Interviewer: The target is DNA polymerase III subunit beta from Chromatiaceae, possibly a single domain: MGAAMTPDSLTLDAARRFLDTVASLYPFRQAWLFGSRARGDARPDSDLDIALLLKGPRGAFIPAKLALDDLAYDVLLETGIHIQPLPLWQDDWDLPETFPNPALIAAIRREGVPL

The starting binder is a nanobody: QVQLQESGGGLVQAGGSLRLSCAASGSIFSAGILGWYRQAPGKQRELVAVIKRERAGYADSVKGRFTISRDNAKNTVYLQMDSLRPEDTAVYYCNATDYGFERKTYWGQGTQVTVSS

The predicted pose of the binder on its target:
Amino acid sequence: MGAAMTPDSLTLDAARRFLDTVASLYPFRQAWLFGSRARGDARPDSDLDIALLLKGPRGAFIPAKLALDDLAYDVLLETGIHIQPLPLWQDDWDLPETFPNPALIAAIRREGVPL
Amino acid sequence: QVQLQESGGGLVQAGGSLRLSCAASGSIFSAGILGWYRQAPGKQRELVAVIKRERAGYADSVKGRFTISRDNAKNTVYLQMDSLRPEDTAVYYCNATDYGFERKTYWGQGTQVTVSS
């Protein structure tokens, strides 16, 4: 990741708040910023896309997504920054062809900014 | 696919009230985030209000004056706007975020609100 692709401080603060809450409830080994904010072409009203590589065996996507959305919503209420979390497990990362939207995994590998 | 249709905009005098409606289709209403944004001439689009389930949030500029609510039976979200000011003049957009693998954000076409002094 190059220094020219860093998010602004308000965005980083929102991401930190979110990840601190997630870490206490849903252990993860890696998080990335991806999407328009990682590429540097975001609008002020763009979502903050955060991928989370969750520890442990593969869980059910929808329940995990809904739980992470609830935590992201707390951050939205506090900061005004809308976080779009994406839960992943090691198998999704290692075998993207089995993920329903493999292009998301490819985008994270290509443009993701470690958090 | 989600479709959103706003209604209820118009011309109103300062101090007046309007109620905006957004009829939503698709599966995102019960678990998704629904919201209202606005864009004044020459300005960037800004968040006004959001609701997820029963929990609402508001921009500082509208707190105490605007109320977001939802009617699950009608699959509709509302923005009650009271004590309107000329600064509230904008196109108001309904917004919904899908929680599936597609990760889409849906926008309505907008409804004009004009507040005269």
């Amino acid at each position: 990741m190059g220094a020219a692709m860093t998010p602004d401080s308000l965005t980083l603060d929102a991401a930190r708040r979110f990840l601190d809450t997630v870490a206490s409830l849903y252990p993860f080994r890696q998080a990335w910023l991806f999407g328009s904010r990682a590429r540097g072409d975001a609008r002020p009203d763009s979502d903050l896309d955060i991928a989370l590589l969750l520890k442990g065996p593969r869980g059910a996507f929808i329940p995990a997504k809904l739980a992470l959305d609830d935590l992201a919503y707390d951050v939205l209420l506090e900061t005004g920054i809308h976080i779009q979390p994406l839960p992943l497990w090691q198998d999704d990362w290692d075998l993207p062809e089995t993920f329903p939207n493999p292009a998301l995994i490819a985008a994270i590998r290509r443009e993701g900014v470690p958090l | 696919q989600v479709q959103l249709q706003e209604s209820g905009g118009g011309l109103v005098q300062a101090g007046g009230s309007l109620r905006l409606s957004c009829a939503a289709s698709g599966s995102i209403f019960s678990a998704g985030i629904l919201g209202w944004y606005r864009q004044a001439p020459g300005k960037q689009r800004e968040l006004v209000a959001v609701i997820k389930r029963e929990r609402a949030g508001y921009a500082d500029s509208v707190k105490g004056r605007f109320t977001i609510s939802r009617d699950n039976a009608k699959n509709t979200v509302y923005l009650q706007m009271d004590s309107l000011r000329p600064e509230d003049t904008a196109v108001y957009y309904c917004n919904a975020t899908d929680y599936g693998f597609e990760r889409k954000t849906y926008w309505g076409q907008g409804t004009q609100v004009t507040v005269s002094s």

Where do they meet?

Designer: Numbering each chain sequentially, the binder's CDR1 and CDR2 loops cover a target helix bearing Asp70, Tyr73, Asp74 and Leu76. CDR3 reaches the target's Phe61, Phe99 and Pro100, and a polar region around Gln84. All structures and binding effects here are predicted from modelled interfaces, not measured.

Interviewer: Our reference is the best design so far. Do the substitutions A56L and F101L make it a weaker binder?

Designer: Yes, far weaker in prediction, with no reliable pose. Binder Ala56 only grazes the helix, whereas Phe101 rests against the target's Phe61, Phe99 and Pro100, so losing that ring is the likelier cause.

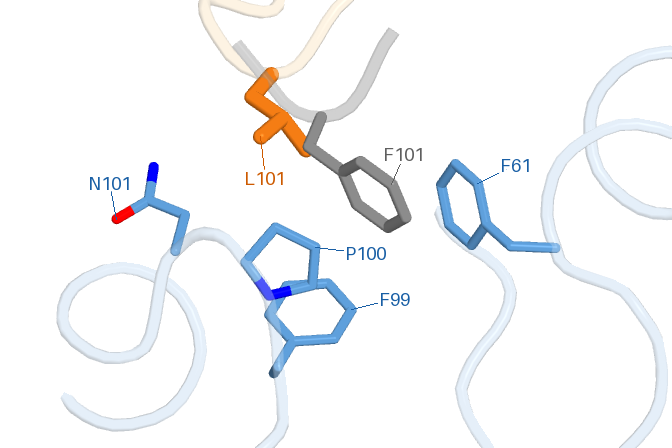
F101L beside target Phe61, Phe99 and Pro100, with the old side chain gray, the new orange and target residues blue. The close-ups each come from a single predicted structure, whose polar contacts are dashed; only those that persist from model to model count as bonds in the text.

Interviewer: How do I33E and Y99E alter recognition?

Designer: Predicted recognition worsens, and placement becomes uncertain. Binder Ile33 contacts target Tyr73, Leu76 and His82, while binder Tyr99 covers target Ile62 and Leu66. These largely nonpolar surfaces probably suit carboxylates poorly.

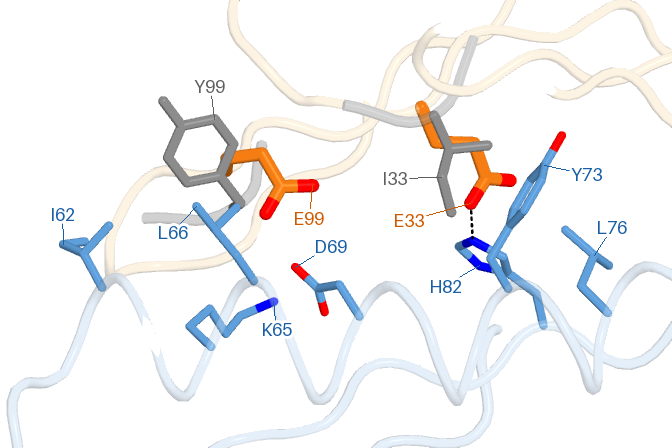
I33E and Y99E with target Ile62, Leu66, Tyr73 and Leu76.

Interviewer: After I33Y, R55I and F101T, does binding go down?

Designer: Yes, predicted binding drops steeply, without a convincing pose. This mutant removes the binder's Phe101 ring and Arg55, which pairs with target Asp74, while enlarging position 33. Any of these could matter.

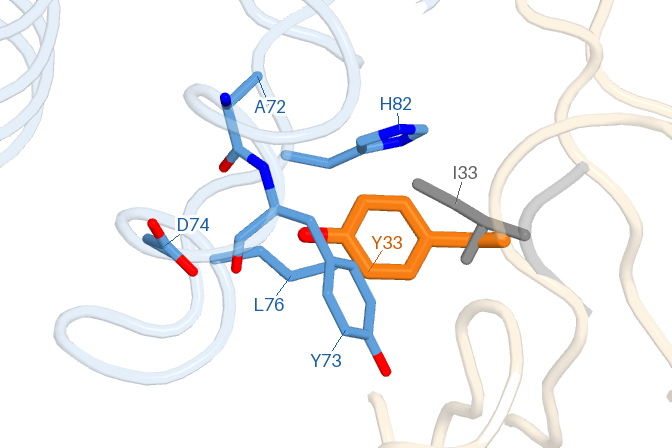
I33Y overlaid on the earlier pose, near target Tyr73, Leu76 and His82.

Interviewer: Do A56P and Y99T strengthen binding?

Designer: Yes, predicted binding strengthens, and this mutant becomes the reference. Binder Pro56 grazes target Tyr73 and Leu77, like alanine. Binder Thr99 gives up packing against target Ile62 and Leu66, merely brushing Lys65 and Asp69. Those contacts don't explain the gain, though proline might stiffen CDR2.

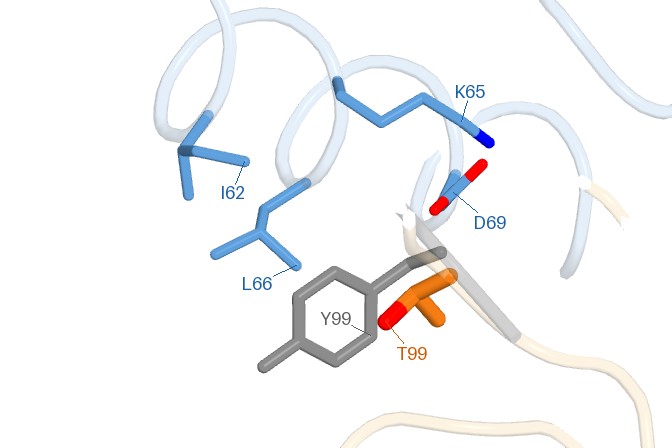
Y99T with target Ile62, Lys65, Leu66 and Asp69.

Interviewer: Do A31D and T99W push affinity up or down?

Designer: Neither, the predictions suggest, so the reference stays. Both positions go from glancing contact to packing: binder Asp31 against target Leu66, and binder Trp99 against target Ile62, Lys65 and Leu66. Extra contact need not help.

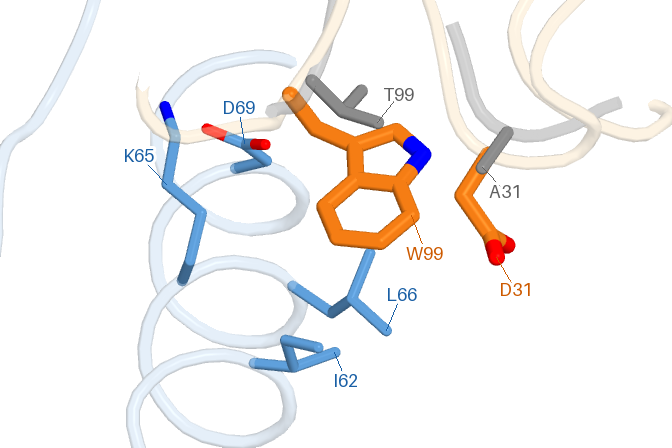
T99W and A31D with target Ile62, Lys65 and Leu66.

Interviewer: Do I33T, G57I and T97N make a weaker binder?

Designer: Yes, much weaker as modelled, with no settled pose. Binder position 33 loses nonpolar surface, 57 gains bulk beside target Tyr73 and Leu77, and 97 loses the threonine resting on target His82. Their effects can't be separated.

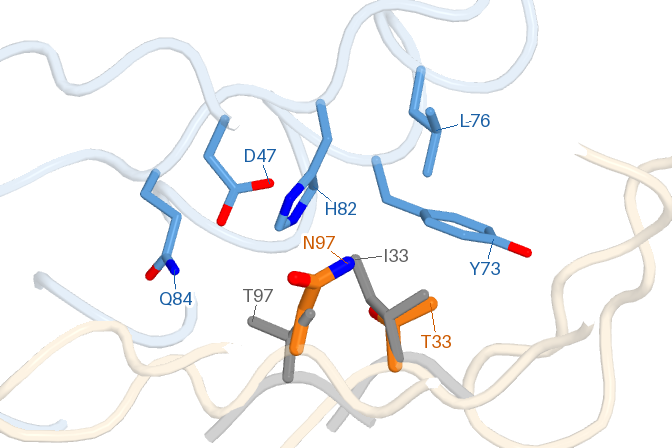
I33T and T97N overlaid on the earlier pose, near target Tyr73 and His82.

Interviewer: How do I51L and F101V alter recognition?

Designer: Computed recognition worsens. Binder position 51 skims target Tyr73 either way. Binder Val101 keeps target Phe61 but loses Phe99 and Pro100, suggesting valine is too short to span that patch.

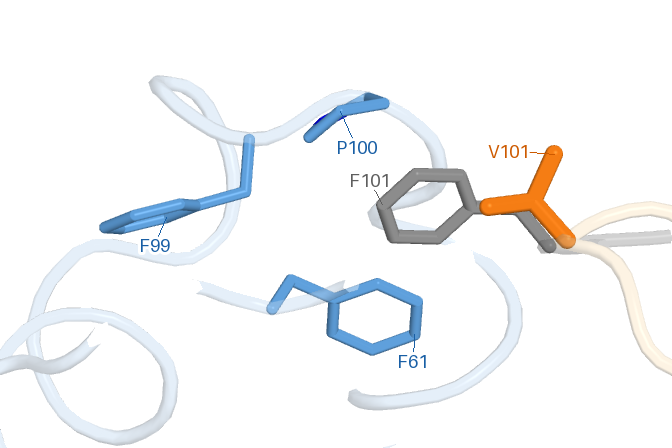
F101V with target Phe61, Phe99 and Pro100.

Interviewer: After I51L and R103E, does binding fall?

Designer: Yes, sharply in prediction, leaving no dependable pose. Binder Ile51 is peripheral, but Arg103 forms a salt bridge with target Asp49 and hydrogen bonds with target Gln84. Glutamate may fit that arrangement poorly.

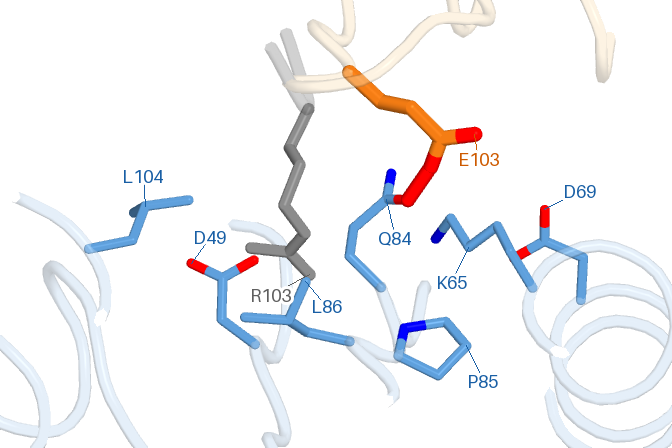
R103E with target Asp49, Lys65 and Gln84.

Interviewer: Do I51Q, K52R and G100E strengthen binding?

Designer: No, predicted binding weakens. Binder Arg52 keeps lysine's salt bridge to target Asp70 and adds one to Asp69, while binder positions 51 and 100 remain marginal contacts. However, binder Phe101 loses target Phe61 and Phe99, and binder Gln44 loses target Pro44, which may outweigh the gains.

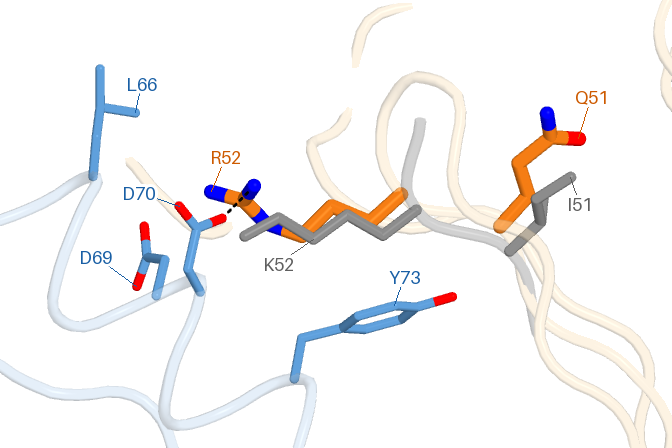
K52R and I51Q with target Asp69, Asp70 and Tyr73.

Interviewer: Which way do I51V, R55S and R103K push affinity?

Designer: Far down, by prediction, and the pose is unresolved. Serine cannot reproduce binder Arg55's salt bridge to target Asp74 and offers little against target Tyr73. That is a plausible cost, although the other substitutions may contribute.

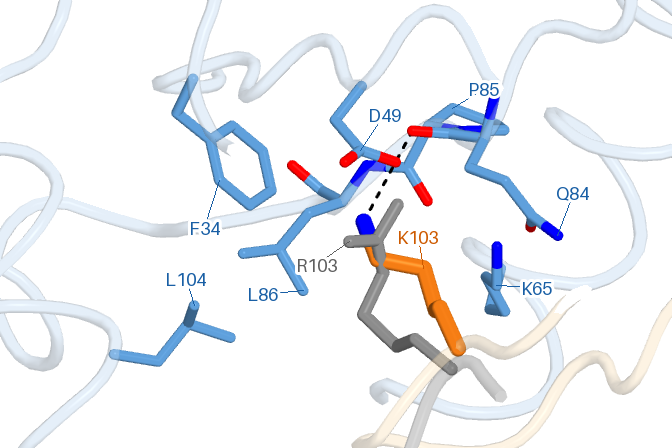
R103K with target Phe34, Asp49 and Gln84.

Interviewer: Is a mutant with G57S and F101L a weaker binder?

Designer: Yes, it is expected to be far weaker, with no clear placement. Leucine is hydrophobic but may not replace a flat ring against target Phe61 and Phe99. Serine could also crowd the helix that binder Gly57 skims.

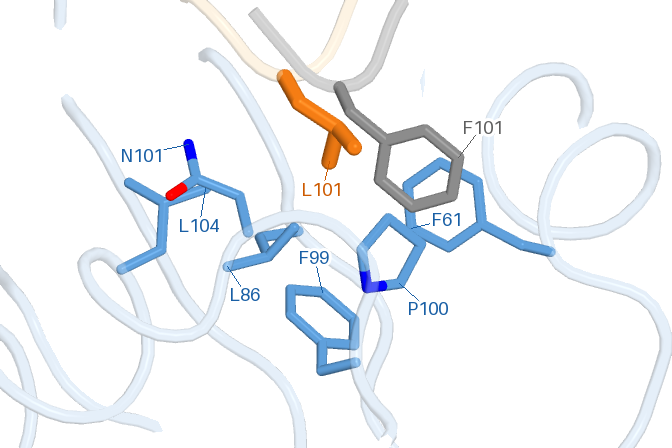
F101L with target Phe61, Phe99 and Pro100.

Interviewer: How do R53K, G57R and T97I alter recognition?

Designer: Modelled recognition worsens greatly, without a trustworthy pose. Lysine retains the charge that binder Arg53 offers target Asp70, and isoleucine retains threonine's branching beside target His82. Replacing binder Gly57 is the most drastic substitution, but it isn't isolated.

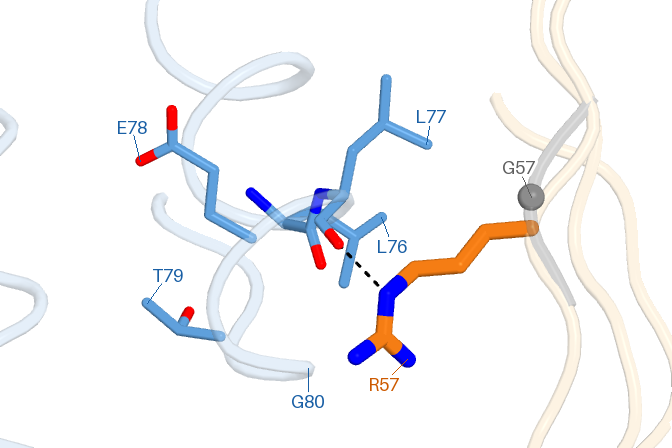
G57R with target Leu76, Leu77 and Glu78.

Interviewer: With just I51L and R103K, does binding go down?

Designer: Yes, predicted binding goes down. Binder Leu51 still grazes target Tyr73. Binder Lys103 keeps the bridge to target Asp49 but loses the hydrogen bonds to Gln84 and packing against Phe34, so positive charge alone seems insufficient.

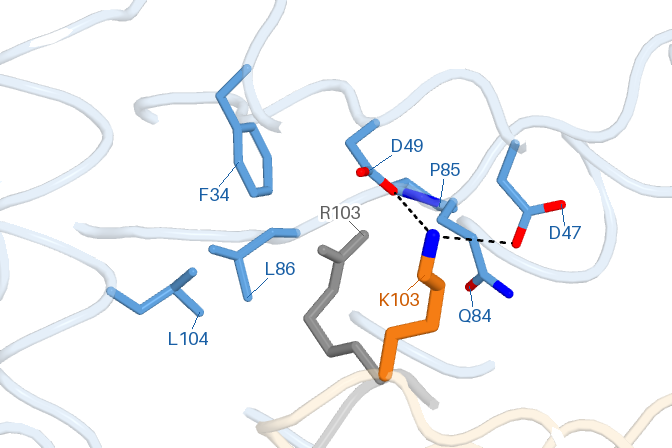
R103K with target Phe34, Asp49 and Gln84.

Interviewer: Do K52Y, R55F and R103H strengthen binding?

Designer: No, computed binding gets much weaker, and no credible pose emerges. The original side chains form salt bridges with target Asp70, Asp74 and Asp49, respectively. Largely neutral rings probably cannot compensate.

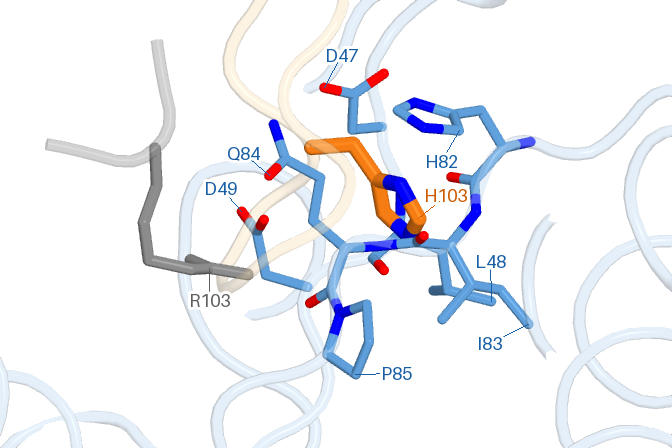
R103H overlaid on the earlier pose, near target Asp47, Asp49 and Gln84.

Interviewer: Do I33L and V50T move affinity up or down?

Designer: Neither, as predicted, so they aren't kept. Binder Leu33 preserves the contacts with target Tyr73, Leu76 and His82, while binder Thr50 keeps target Tyr73 but loses Leu76. These similarly sized replacements appear tolerated.

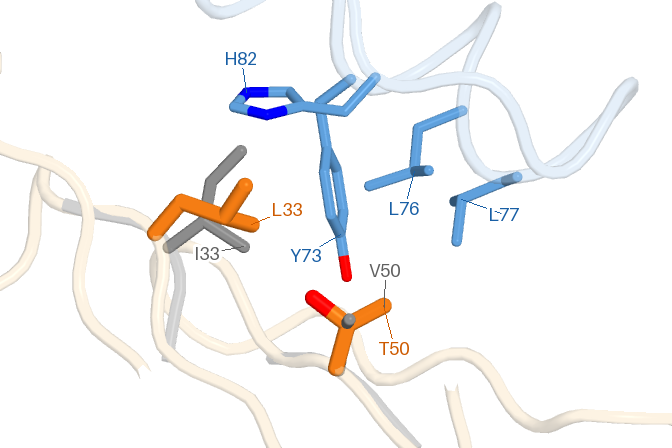
I33L and V50T with target Tyr73, Leu76 and His82.

Interviewer: Do T97I, R103D and T105H make a weaker binder?

Designer: Stronger, in fact, by prediction, and this becomes the reference. Binder Asp103 trades the bridge to target Asp49 for one to Lys65, a like charge for the old arginine. It also hydrogen bonds to target His82 and keeps a backbone bond to Gln84, though the target's acidic Asp47 and Asp69 lie close.

Binder Ile97 still rests on target His82, and binder His105 adds packing to threonine's hydrogen bond with target Asp47. The contrast with R103E could reflect aspartate's shorter reach or the accompanying substitutions.

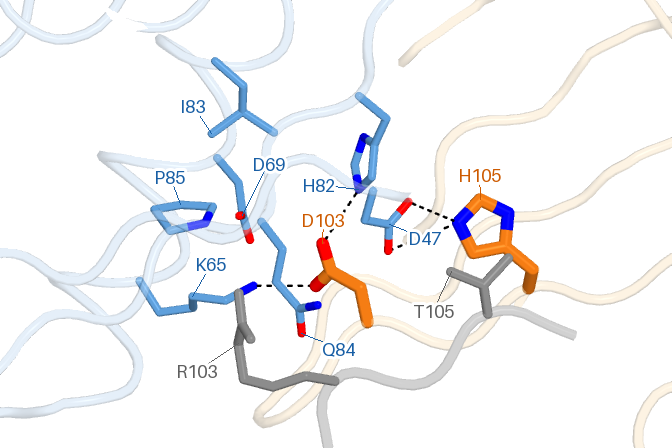
R103D and T105H with target Asp47, Lys65, His82 and Gln84.

Interviewer: How do G100K, F101L and H105N alter recognition?

Designer: Predicted recognition worsens severely. Binder position 100 loses its backbone hydrogen bond to target Lys65, 101 leaves the aromatic patch, and 105 now scarcely reaches target Asp47. Binder Asp103 also loses its bond to target His82, suggesting CDR3 loosens broadly.

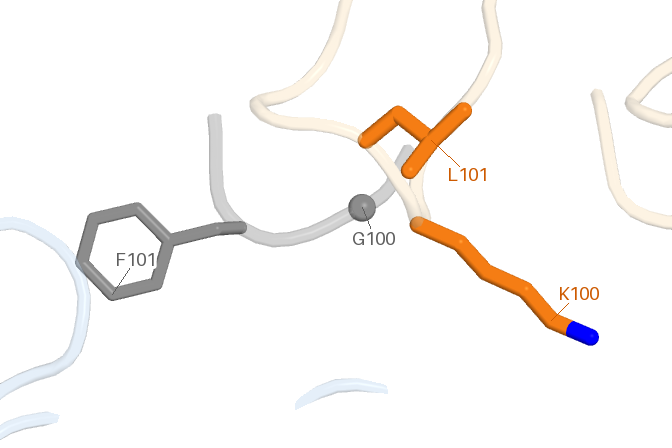
F101L and G100K, with the old binder overlaid on the new pose.

Interviewer: After I33L, G57S and E102N, does binding drop?

Designer: Yes, heavily in prediction, with the pose in doubt. Binder Leu33 appears tolerated earlier, which points toward Gly57 or Glu102. Both hardly touch the target, so contacts don't explain this; loop shape might.

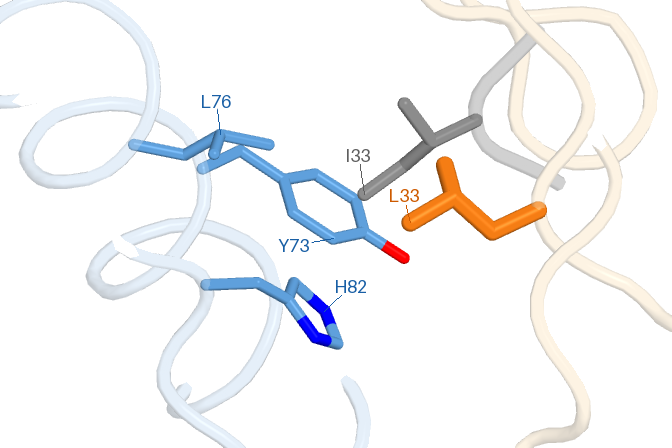
I33L with target Tyr73, Leu76 and His82.

Interviewer: Which design is best overall?

Designer: The one carrying A56P, T97I, Y99T, R103D and T105H. Its predicted binding is far better than the starting design's, with moderate confidence in the interface.

Its sequence is: QVQLQESGGGLVQAGGSLRLSCAASGSIFSAGILGWYRQAPGKQRELVAVIKRERPGYADSVKGRFTISRDNAKNTVYLQMDSLRPEDTAVYYCNAIDTGFEDKHYWGQGTQVTVSS

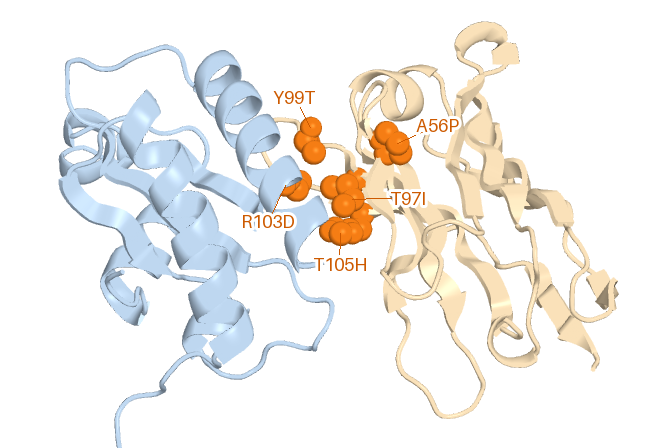
The final complex, target pale blue and binder pale orange, with side chains that differ from the start as orange spheres.

Interviewer: What does this target want from a binder?

Designer: The predictions favor phenylalanine at binder position 101, spanning target Phe61, Phe99 and Pro100. Along the helix, they favor modest, mostly nonpolar side chains at binder 33 and 50 against target Tyr73 and Leu76, with binder Lys52, Arg53 and Arg55 meeting target Asp70 and Asp74. They also favor two sets of binder residues, each supported only as a group: Pro56 with Thr99, and Ile97, Asp103 and His105, which face target His82, Lys65 and Asp47.

They disfavor mutants that shrink binder Phe101, give Gly57 a side chain or strip CDR2's positive charges, although those substitutions always come with others. At binder 103, they appear to favor a side chain combining a salt bridge with hydrogen bonds, more than either sign of charge.